# Side-chain replacements in a minibinder against UPF0235 protein HND53_08985

A tryptophan near the C-terminus marks the binding site on UPF0235 protein HND53_08985, from Pseudomonadota. It lies in a helical stretch beside a leucine and acidic residues, and the site continues across strands bearing a tyrosine and lysines. The binder is a 63-residue minibinder that meets this surface with two helices. All structures and outcomes here are computational predictions, with no experimental check.

Target sequence: MSFYDWQDKNLLLKLHVQPRAKENSIVGIYNDNLKLKIKSPPVENKANKEIASYLAKEFSVTKSNVELISGQLNRDKKFLVKGVNVLPEWFKDLTE

Starting binder: SRRREELERKVAVARKLFEAARADLEEYLAEGGSDPHELRAKRQNLRLTRQRFERRRRALDAQ

Folding the sequences together gives this model.
Amino acid sequence: MSFYDWQDKNLLLKLHVQPRAKENSIVGIYNDNLKLKIKSPPVENKANKEIASYLAKEFSVTKSNVELISGQLNRDKKFLVKGVNVLPEWFKDLTE
Amino acid sequence: SRRREELERKVAVARKLFEAARADLEEYLAEGGSDPHELRAKRQNLRLTRQRFERRRRALDAQ
């Protein structure tokens, strides 16, 4: 199973999230999820907002185009990134 | 030169992912981590990111 799924220009991402990191970073694949380290305390609202902000920057979309779909209180989360036109180099590396 | 620049970017990205995977495993072990499921997942990620990095380096070196 893949960590991502496309519907037109919208990208669904399955994430495995580790908070309290020193920097936001992509670590690779963890059990078919994209592993992400986040510079947020493990407080759910702050972590989810930091993830959305990070993904918005990485995919060059506005933050309002990044939605938490599931996993608000869980390390395994699904996010939808809407209107993707440009892919980050790490995404291309992991999928091409 | 565009081709070489593209390959250099791919090597840099792959190196960063490999280094992140290595650090992730090393930090887990340094903290006393011993869950076999966690170790398997982290070791698999490290193996795959190393292989991608080495492949990208070889492609650049062949330019």
């Amino acid at each position: 199973m893949s960590f991502y799924d496309w519907q037109d220009k919208n990208l669904l991402l399955k994430l495995h999230v580790q908070p309290r990191a020193k920097e936001n970073s992509i670590v690779g694949i963890y059990n078919d999820n994209l592993k992400l380290k986040i510079k947020s305390p493990p407080v759910e609202n702050k972590a989810n907002k930091e993830i959305a902000s990070y993904l918005a920057k990485e995919f060059s979309v506005t933050k309002s185009n990044v939605e938490l779909i599931s996993g608000q209180l869980n390390r395994d989360k699904k996010f939808l990134v809407k209107g993707v036109n440009v892919l980050p180099e790490w995404f291309k590396d992991l999928t091409e | 030169s565009r081709r070489r620049e593209e390959l250099e970017r791919k090597v840099a990205v792959a190196r960063k992912l490999f280094e992140a995977a290595r650090a992730d495993l090393e930090e887990y072990l340094a903290e006393g981590g011993s869950d076999p499921h966690e170790l398997r997942a982290k070791r698999q990620n490290l193996r795959l990111t190393r292989q991608r990095f080495e492949r990208r380096r070889r492609a650049l070196d062949a330019q």

In the starting complex, binder helix 1 lays Val13 and Leu17 against the region around target Trp90, while its Asp24 and Glu27 pair with target lysines. Helix 2 runs from target Tyr30, past the backbone of Val27 and Ile29, to Asp93.

Each design carries one replacement in the binder and is compared with the parent, the best design up to that point. A replacement is carried forward only when it improves on the parent.

## The Tyr30 strand and the Trp90 patch

The His37→Ile design is predicted to associate with the target less readily than the parent. Neither side chain at this helix 2 position holds a lasting contact with the target. Binder Arg52 gains a hydrogen bond to the backbone of target Leu94, so the contacts do not account for the decline.

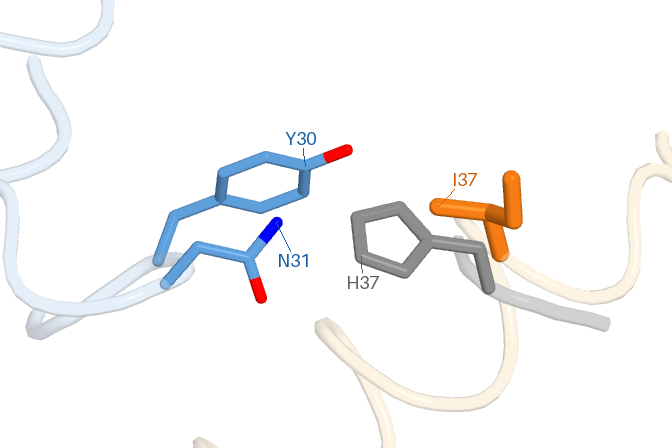
His37→Ile near target Tyr30 and Asn31, with the old side chain in gray, the new one in orange and target residues in blue. Each close-up shows one of several predicted models, with close polar atoms joined by dashes; only those that persist from model to model count as bonds in the text.

With Leu17→Trp, the binder is predicted to bind far less tightly. In the parent, this helix 1 leucine nestles among target Ile26, Trp90, Asp93 and Leu94, a largely nonpolar patch. The variant has no reliable modelled placement on the target, which suggests that the indole ring is too large for the space.

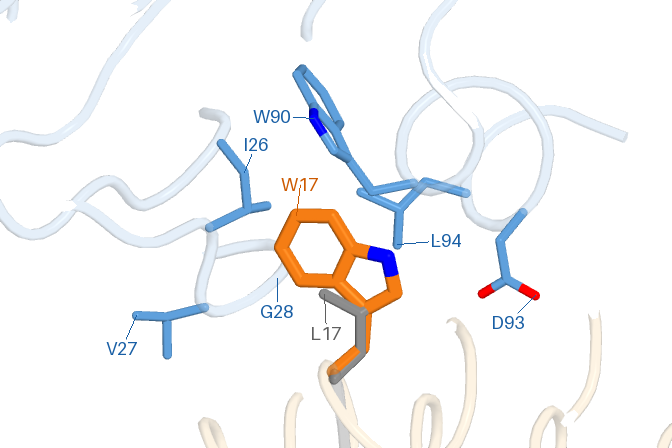
Leu17→Trp, laid onto the parent's pose, with target Ile26, Trp90, Asp93 and Leu94.

With Ala41→Ser, the computed affinity falls sharply. Alanine and serine both rest against target Tyr30 from helix 2, so the contacts alone do not explain the loss. A hydroxyl may be costly to strip of water beside the aromatic ring, where a methyl group sits easily.

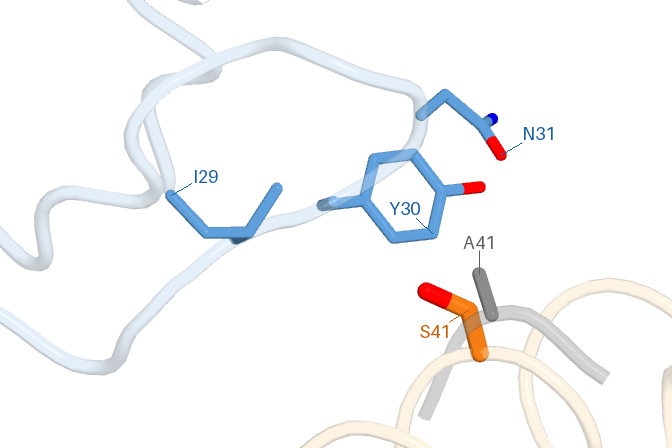
Ala41→Ser beside target Ile29, Tyr30 and Asn31.

Following Arg52→Tyr, predicted binding is reduced. The helix 2 arginine hydrogen-bonds to the backbone of target Asp93 and lies against Leu94, and tyrosine does both while also leaning on Asp93. Elsewhere, binder Lys10 reaches target Glu89, and binder Leu17 trades contact with Asp93 for Val27. A plausible cause of the decline is the removal of positive charge near the acidic Asp93 and Glu96.

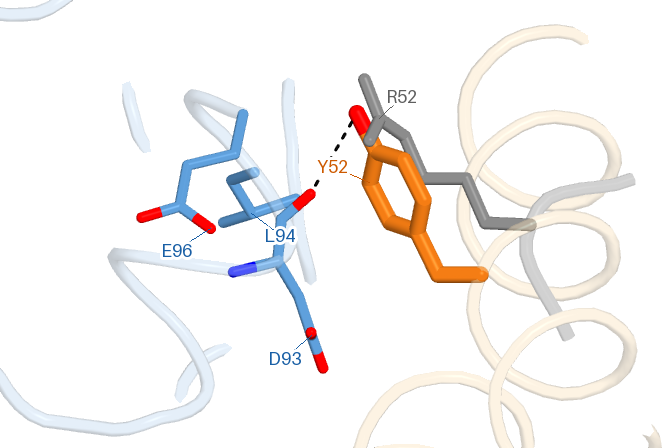
Arg52→Tyr with target Asp93, Leu94 and Glu96.

## The target-facing side of helix 1

The Ala21→Glu design is expected to associate much less readily than the parent. The alanine only grazes target Val27, and with glutamate no dependable complex emerges. A longer, charged side chain probably finds neither room nor a partner against this nonpolar strand residue.

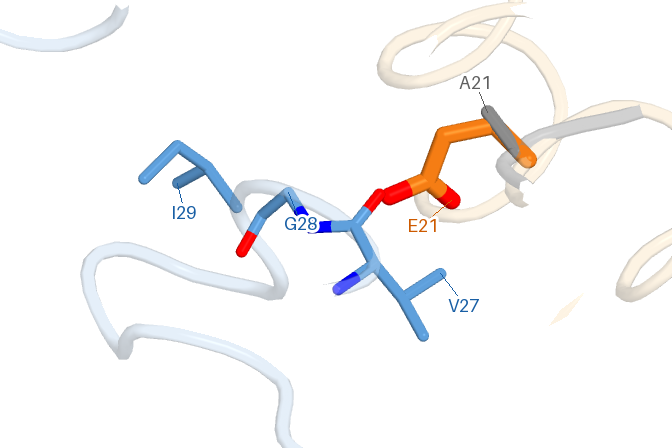
Ala21→Glu, superimposed on the parent's pose, with target Val27, Gly28 and Ile29.

With Asp24→Pro, the modelled binder holds the target far less tightly. The aspartate forms salt bridges with target Lys35 and Lys37 and sits against Val27, whereas the variant's position on the target is uncertain. Proline removes the charge and lacks the backbone NH that a helix uses for hydrogen bonding, and either change could be responsible.

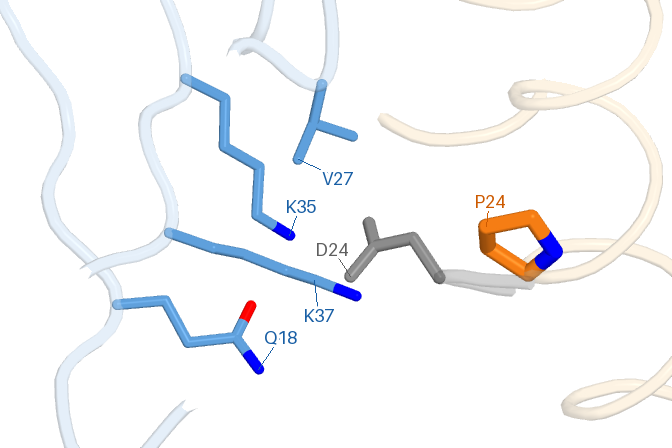
Asp24→Pro with target Gln18, Val27, Lys35 and Lys37.

With Leu17→Phe, the predicted affinity drops steeply. The leucine's fit among target Ile26, Trp90, Asp93 and Leu94 again gives way to a complex that cannot be modelled with confidence. Phenylalanine and tryptophan are both hydrophobic, so the likely difficulty is the size and flat, rigid shape of an aromatic ring.

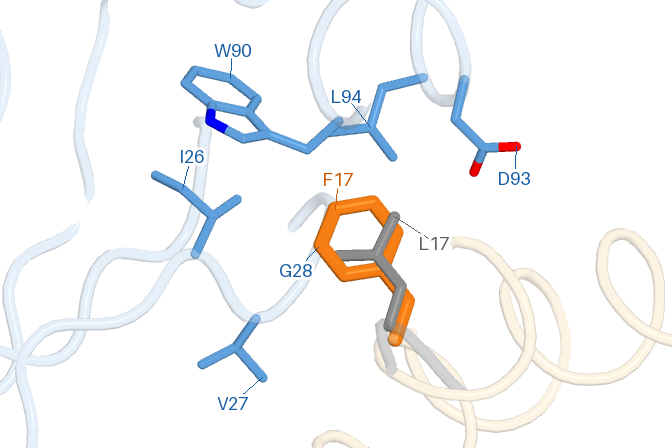
Leu17→Phe among target Ile26, Val27, Trp90, Asp93 and Leu94.

Following Glu27→Ala, computed binding is weakened. The glutamate's salt bridge to target Lys37 disappears, and alanine makes no persistent contact in its place. Binder Arg52 picks up a hydrogen bond to the backbone of target Leu94, which apparently does not make up for the lost charge pair.

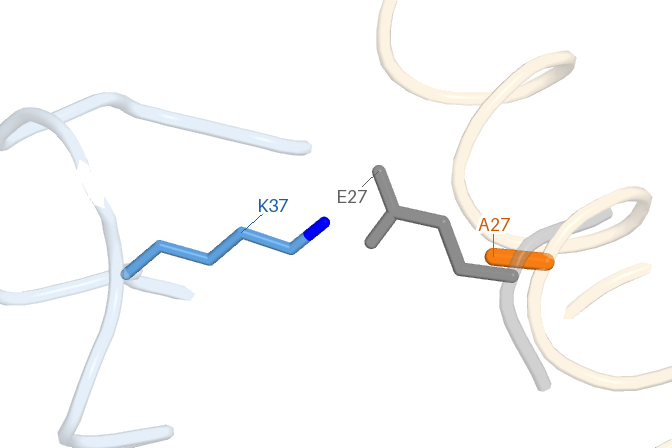
Glu27→Ala opposite target Lys37.

## Around target Tyr30, Val27 and Asp93

The Lys42→Asn design is predicted to associate about as readily as the parent, which stays in place. The helix 2 lysine lies close to the like charge of target Lys35, and asparagine turns that encounter into a hydrogen bond. However, binder Arg52 loses its hydrogen bond to the backbone of target Asp93, and contact with target Val27 passes from binder Asp24 to Ala20. The gains and losses may cancel.

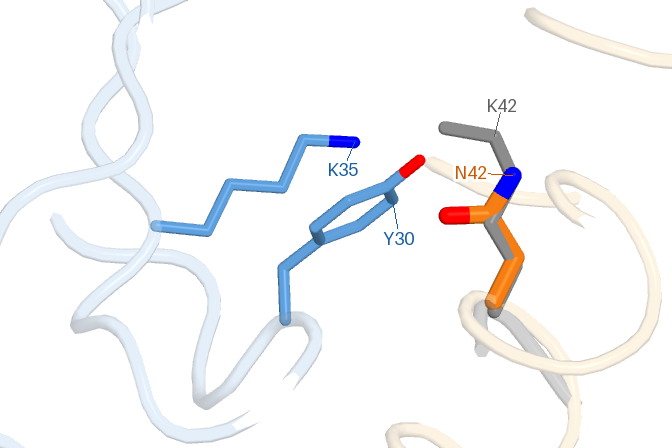
Lys42→Asn with target Tyr30 and Lys35.

With Glu38→Phe, the binder is expected to bind much less tightly. The helix 2 glutamate hydrogen-bonds to target Tyr30 and lies against it. Phenylalanine does neither and merely brushes target Asn31, while binder Lys42 comes into contact with Tyr30. The bulky ring seems unable to settle beside the tyrosine.

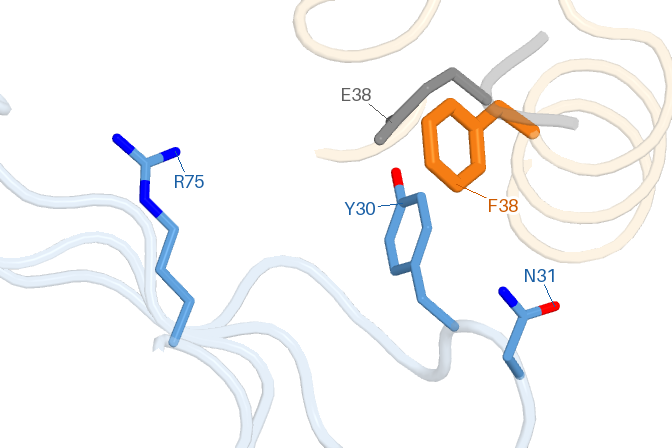
Glu38→Phe near target Tyr30, Asn31 and Arg75.

With Ala14→Pro, the modelled affinity falls. Alanine makes only glancing contact with target Asp93, whereas proline presses against it, and binder Ala20 gains contact with target Val27. The added contact probably counts for less than the strain of a proline within helix 1.

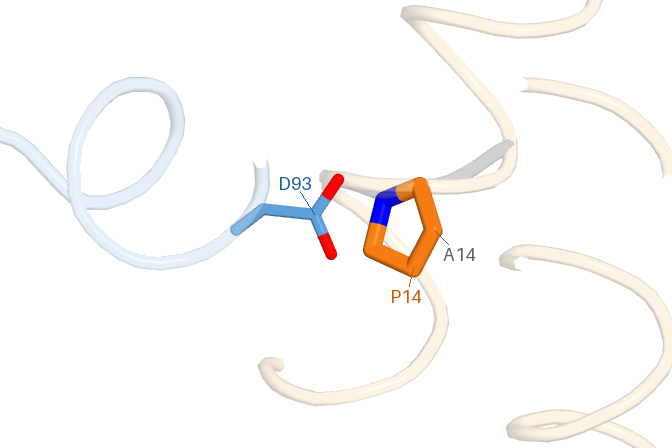
Ala14→Pro next to target Asp93.

Following Glu38→Ala, predicted binding is enhanced, and this design becomes the parent. Alanine gives up the hydrogen bond to target Tyr30 and keeps only a light touch on the ring, so no new contact explains the gain. It may help by favoring the helix and by sparing the cost of desolvating a carboxylate. Since phenylalanine also loses the hydrogen bond, its poor result more likely reflects bulk.

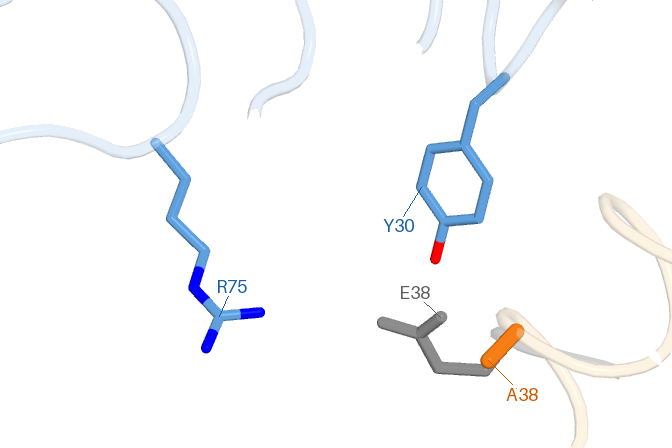
Glu38→Ala with target Tyr30 and Arg75.

The Ala21→Leu design is computed to associate far less readily than the new parent. Alanine's faint contact with target Val27 might suggest room to fill, yet the leucine variant finds no well-defined position on the target. A charged and a nonpolar replacement now give the same result, which points to size as the constraint where helix 1 crosses the strand.

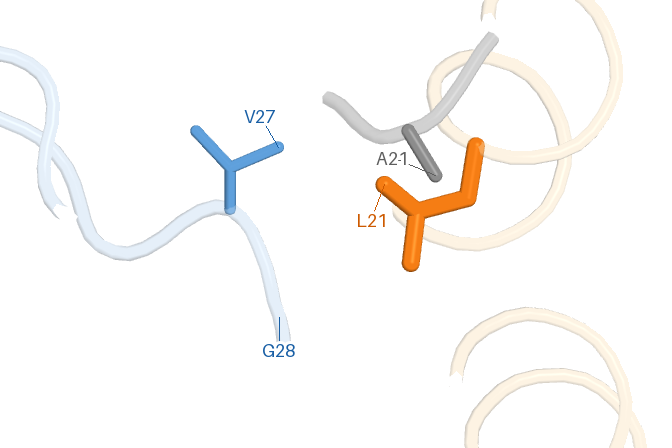
Ala21→Leu facing target Val27 and Gly28.

With Arg56→Lys, the binder is predicted to bind more tightly, and the replacement joins Ala38 in the parent. Arginine at this helix 2 position forms a salt bridge with target Asp93. Lysine keeps it and also pairs with Glu96, while binder Lys10 comes to rest on target Glu89. The charge is unchanged, so the benefit probably comes from placing it where it serves both acidic residues.

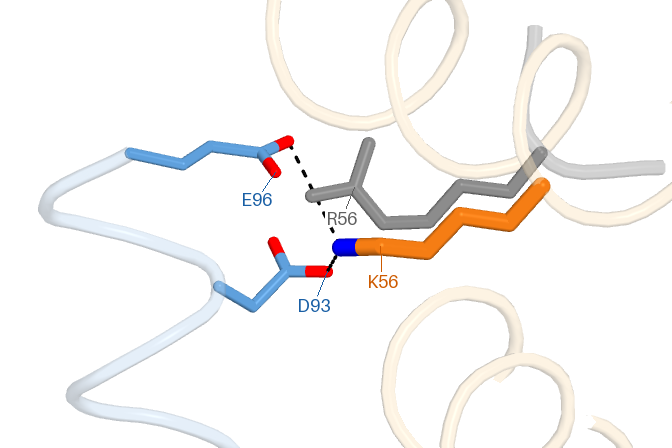
Arg56→Lys with target Asp93 and Glu96.

## Helix 2 and the periphery

With Ala41→Pro, the predicted affinity stays about where it was, and alanine is retained. Proline preserves the contact with target Tyr30 and extends it to Asn31. Taken with the serine result, this suggests that the position suits a compact, nonpolar side chain. Proline may be tolerated because it lies early in helix 2, where it is usually less disruptive.

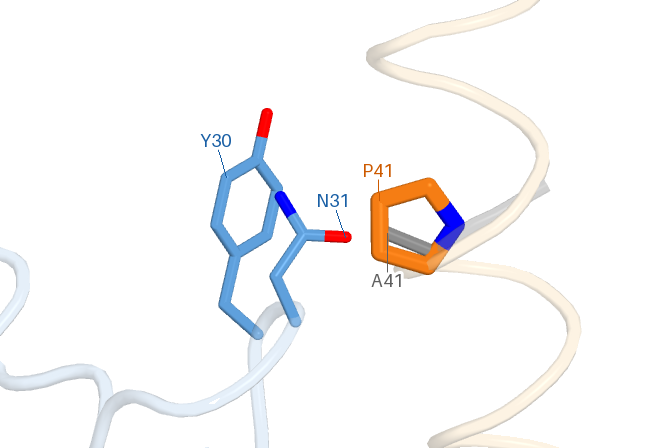
Ala41→Pro against target Tyr30 and Asn31.

Following Lys42→Arg, modelled binding is essentially unaltered, and the parent keeps its lysine. Both side chains lie against target Tyr30 with their positive charge near Lys35. Binder Asp24 gains close contact with target Lys37, while binder Arg52 no longer leans on target Asp93. With asparagine also neutral in effect, the nearby like charge appears to cost little.

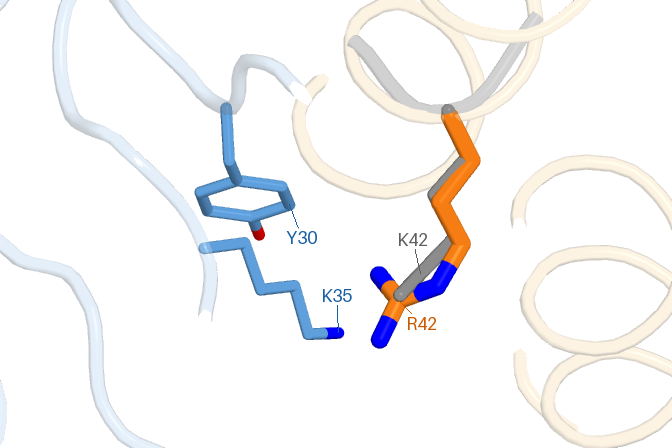
Lys42→Arg beside target Tyr30 and Lys35.

The Asn45→Gly design is predicted to associate much less readily than the parent. From helix 2, the asparagine hydrogen-bonds to the backbone of target Val27 and Ile29 and covers Gly28, whereas glycine scarcely reaches Ile29. Binder Asp24 and Leu48 gain contact with target Lys37 and Ile29, respectively. Farther away, binder Lys10 and Arg52 lose their packing against target Glu89 and Asp93, and binder Arg55 loses its salt bridge to target Glu96. The amide probably fixes the helix against the strand, and glycine may loosen the helix as well.

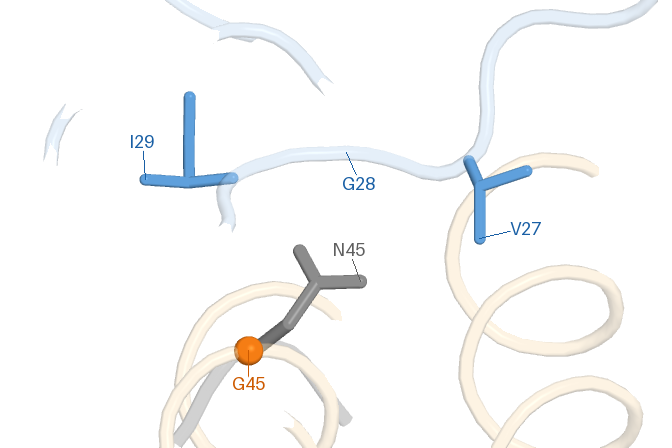
Asn45→Gly with target Val27, Gly28 and Ile29.

With Arg57→Lys, the binder is expected to bind about as tightly as before, so the replacement is not kept. Neither side chain engages the target in a sustained way. The exchange that helps at neighboring position 56 has no acidic target partner here, which likely explains its lack of effect.

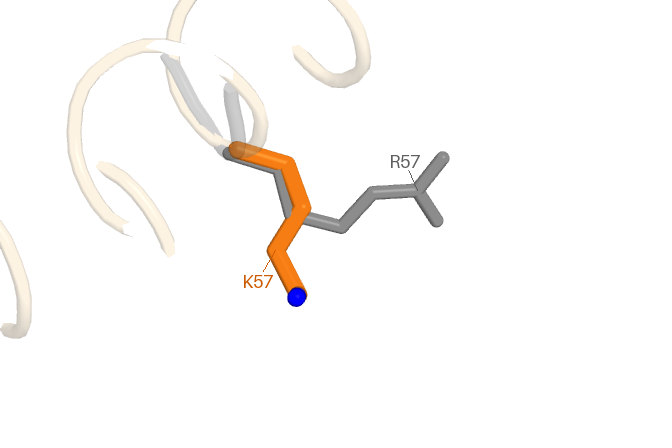
Arg57→Lys, with no target residue close enough to be drawn.

With Glu5→Arg, the computed affinity is roughly unchanged, and the parent stands. Both glutamate and arginine remain clear of the target at this position early in helix 1. Reversing a charge outside the interface appears to matter little.

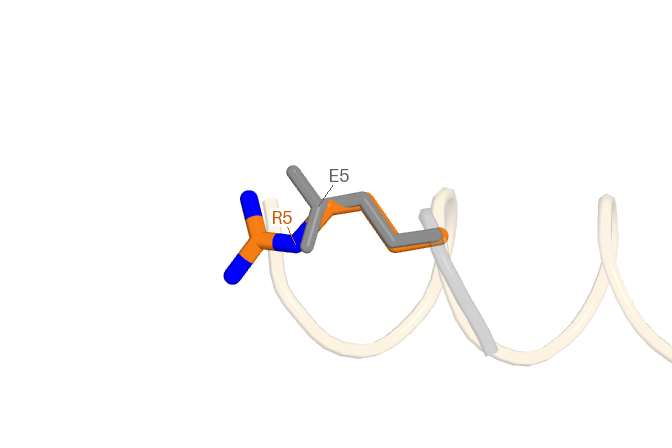
Glu5→Arg, with no target residue near enough to show.

## The resulting complex

The best design overall carries Glu38→Ala and Arg56→Lys. It is predicted to bind far better than the starting binder, and its interface is modelled with confidence.

Final binder: SRRREELERKVAVARKLFEAARADLEEYLAEGGSDPHALRAKRQNLRLTRQRFERKRRALDAQ

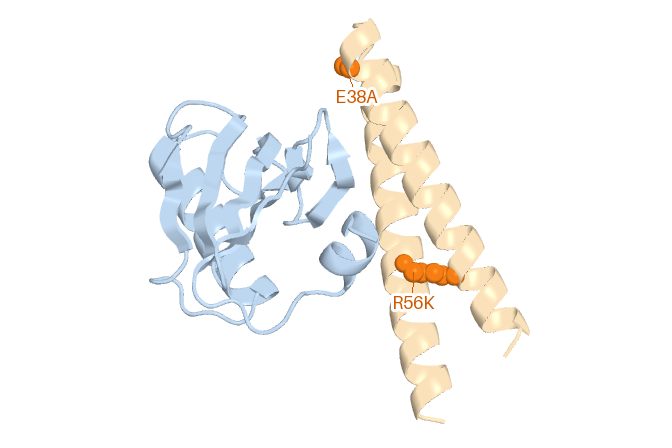
The whole final complex, with the target in pale blue, the binder in pale orange and the side chains that differ from the start as orange spheres.

## What the target asks of a binder

At the patch formed by target Ile26, Trp90 and Leu94, the predictions favor leucine at binder position 17 over larger aromatic residues. Binder Val13 and Lys10 extend this surface to target Glu89, although neither is varied here. Along the strand, they favor alanine at binder position 21 and an asparagine at 45 that can hydrogen-bond to the backbone of target Val27 and Ile29. Beside target Tyr30, small nonpolar side chains do best: alanine at binder position 38, and alanine or proline at 41.

The favored charges mirror those of the target. Acidic binder residues at 24 and 27 meet target Lys35 and Lys37, while binder Arg52, Arg55 and Lys56 meet target Asp93 and Glu96, with lysine preferred to arginine at 56. Binder positions 5, 42 and 57 accept the replacements tried, but isoleucine at 37 is disfavored despite making no lasting contact.

The predictions argue against added bulk at binder positions 17, 21 and 38, a hydroxyl at 41, glycine at 45, proline at 14 or 24, and the loss of charge at 27 or 52. On this target, they favor side chains that fit the available space and pair with nearby charges over those that simply add contact.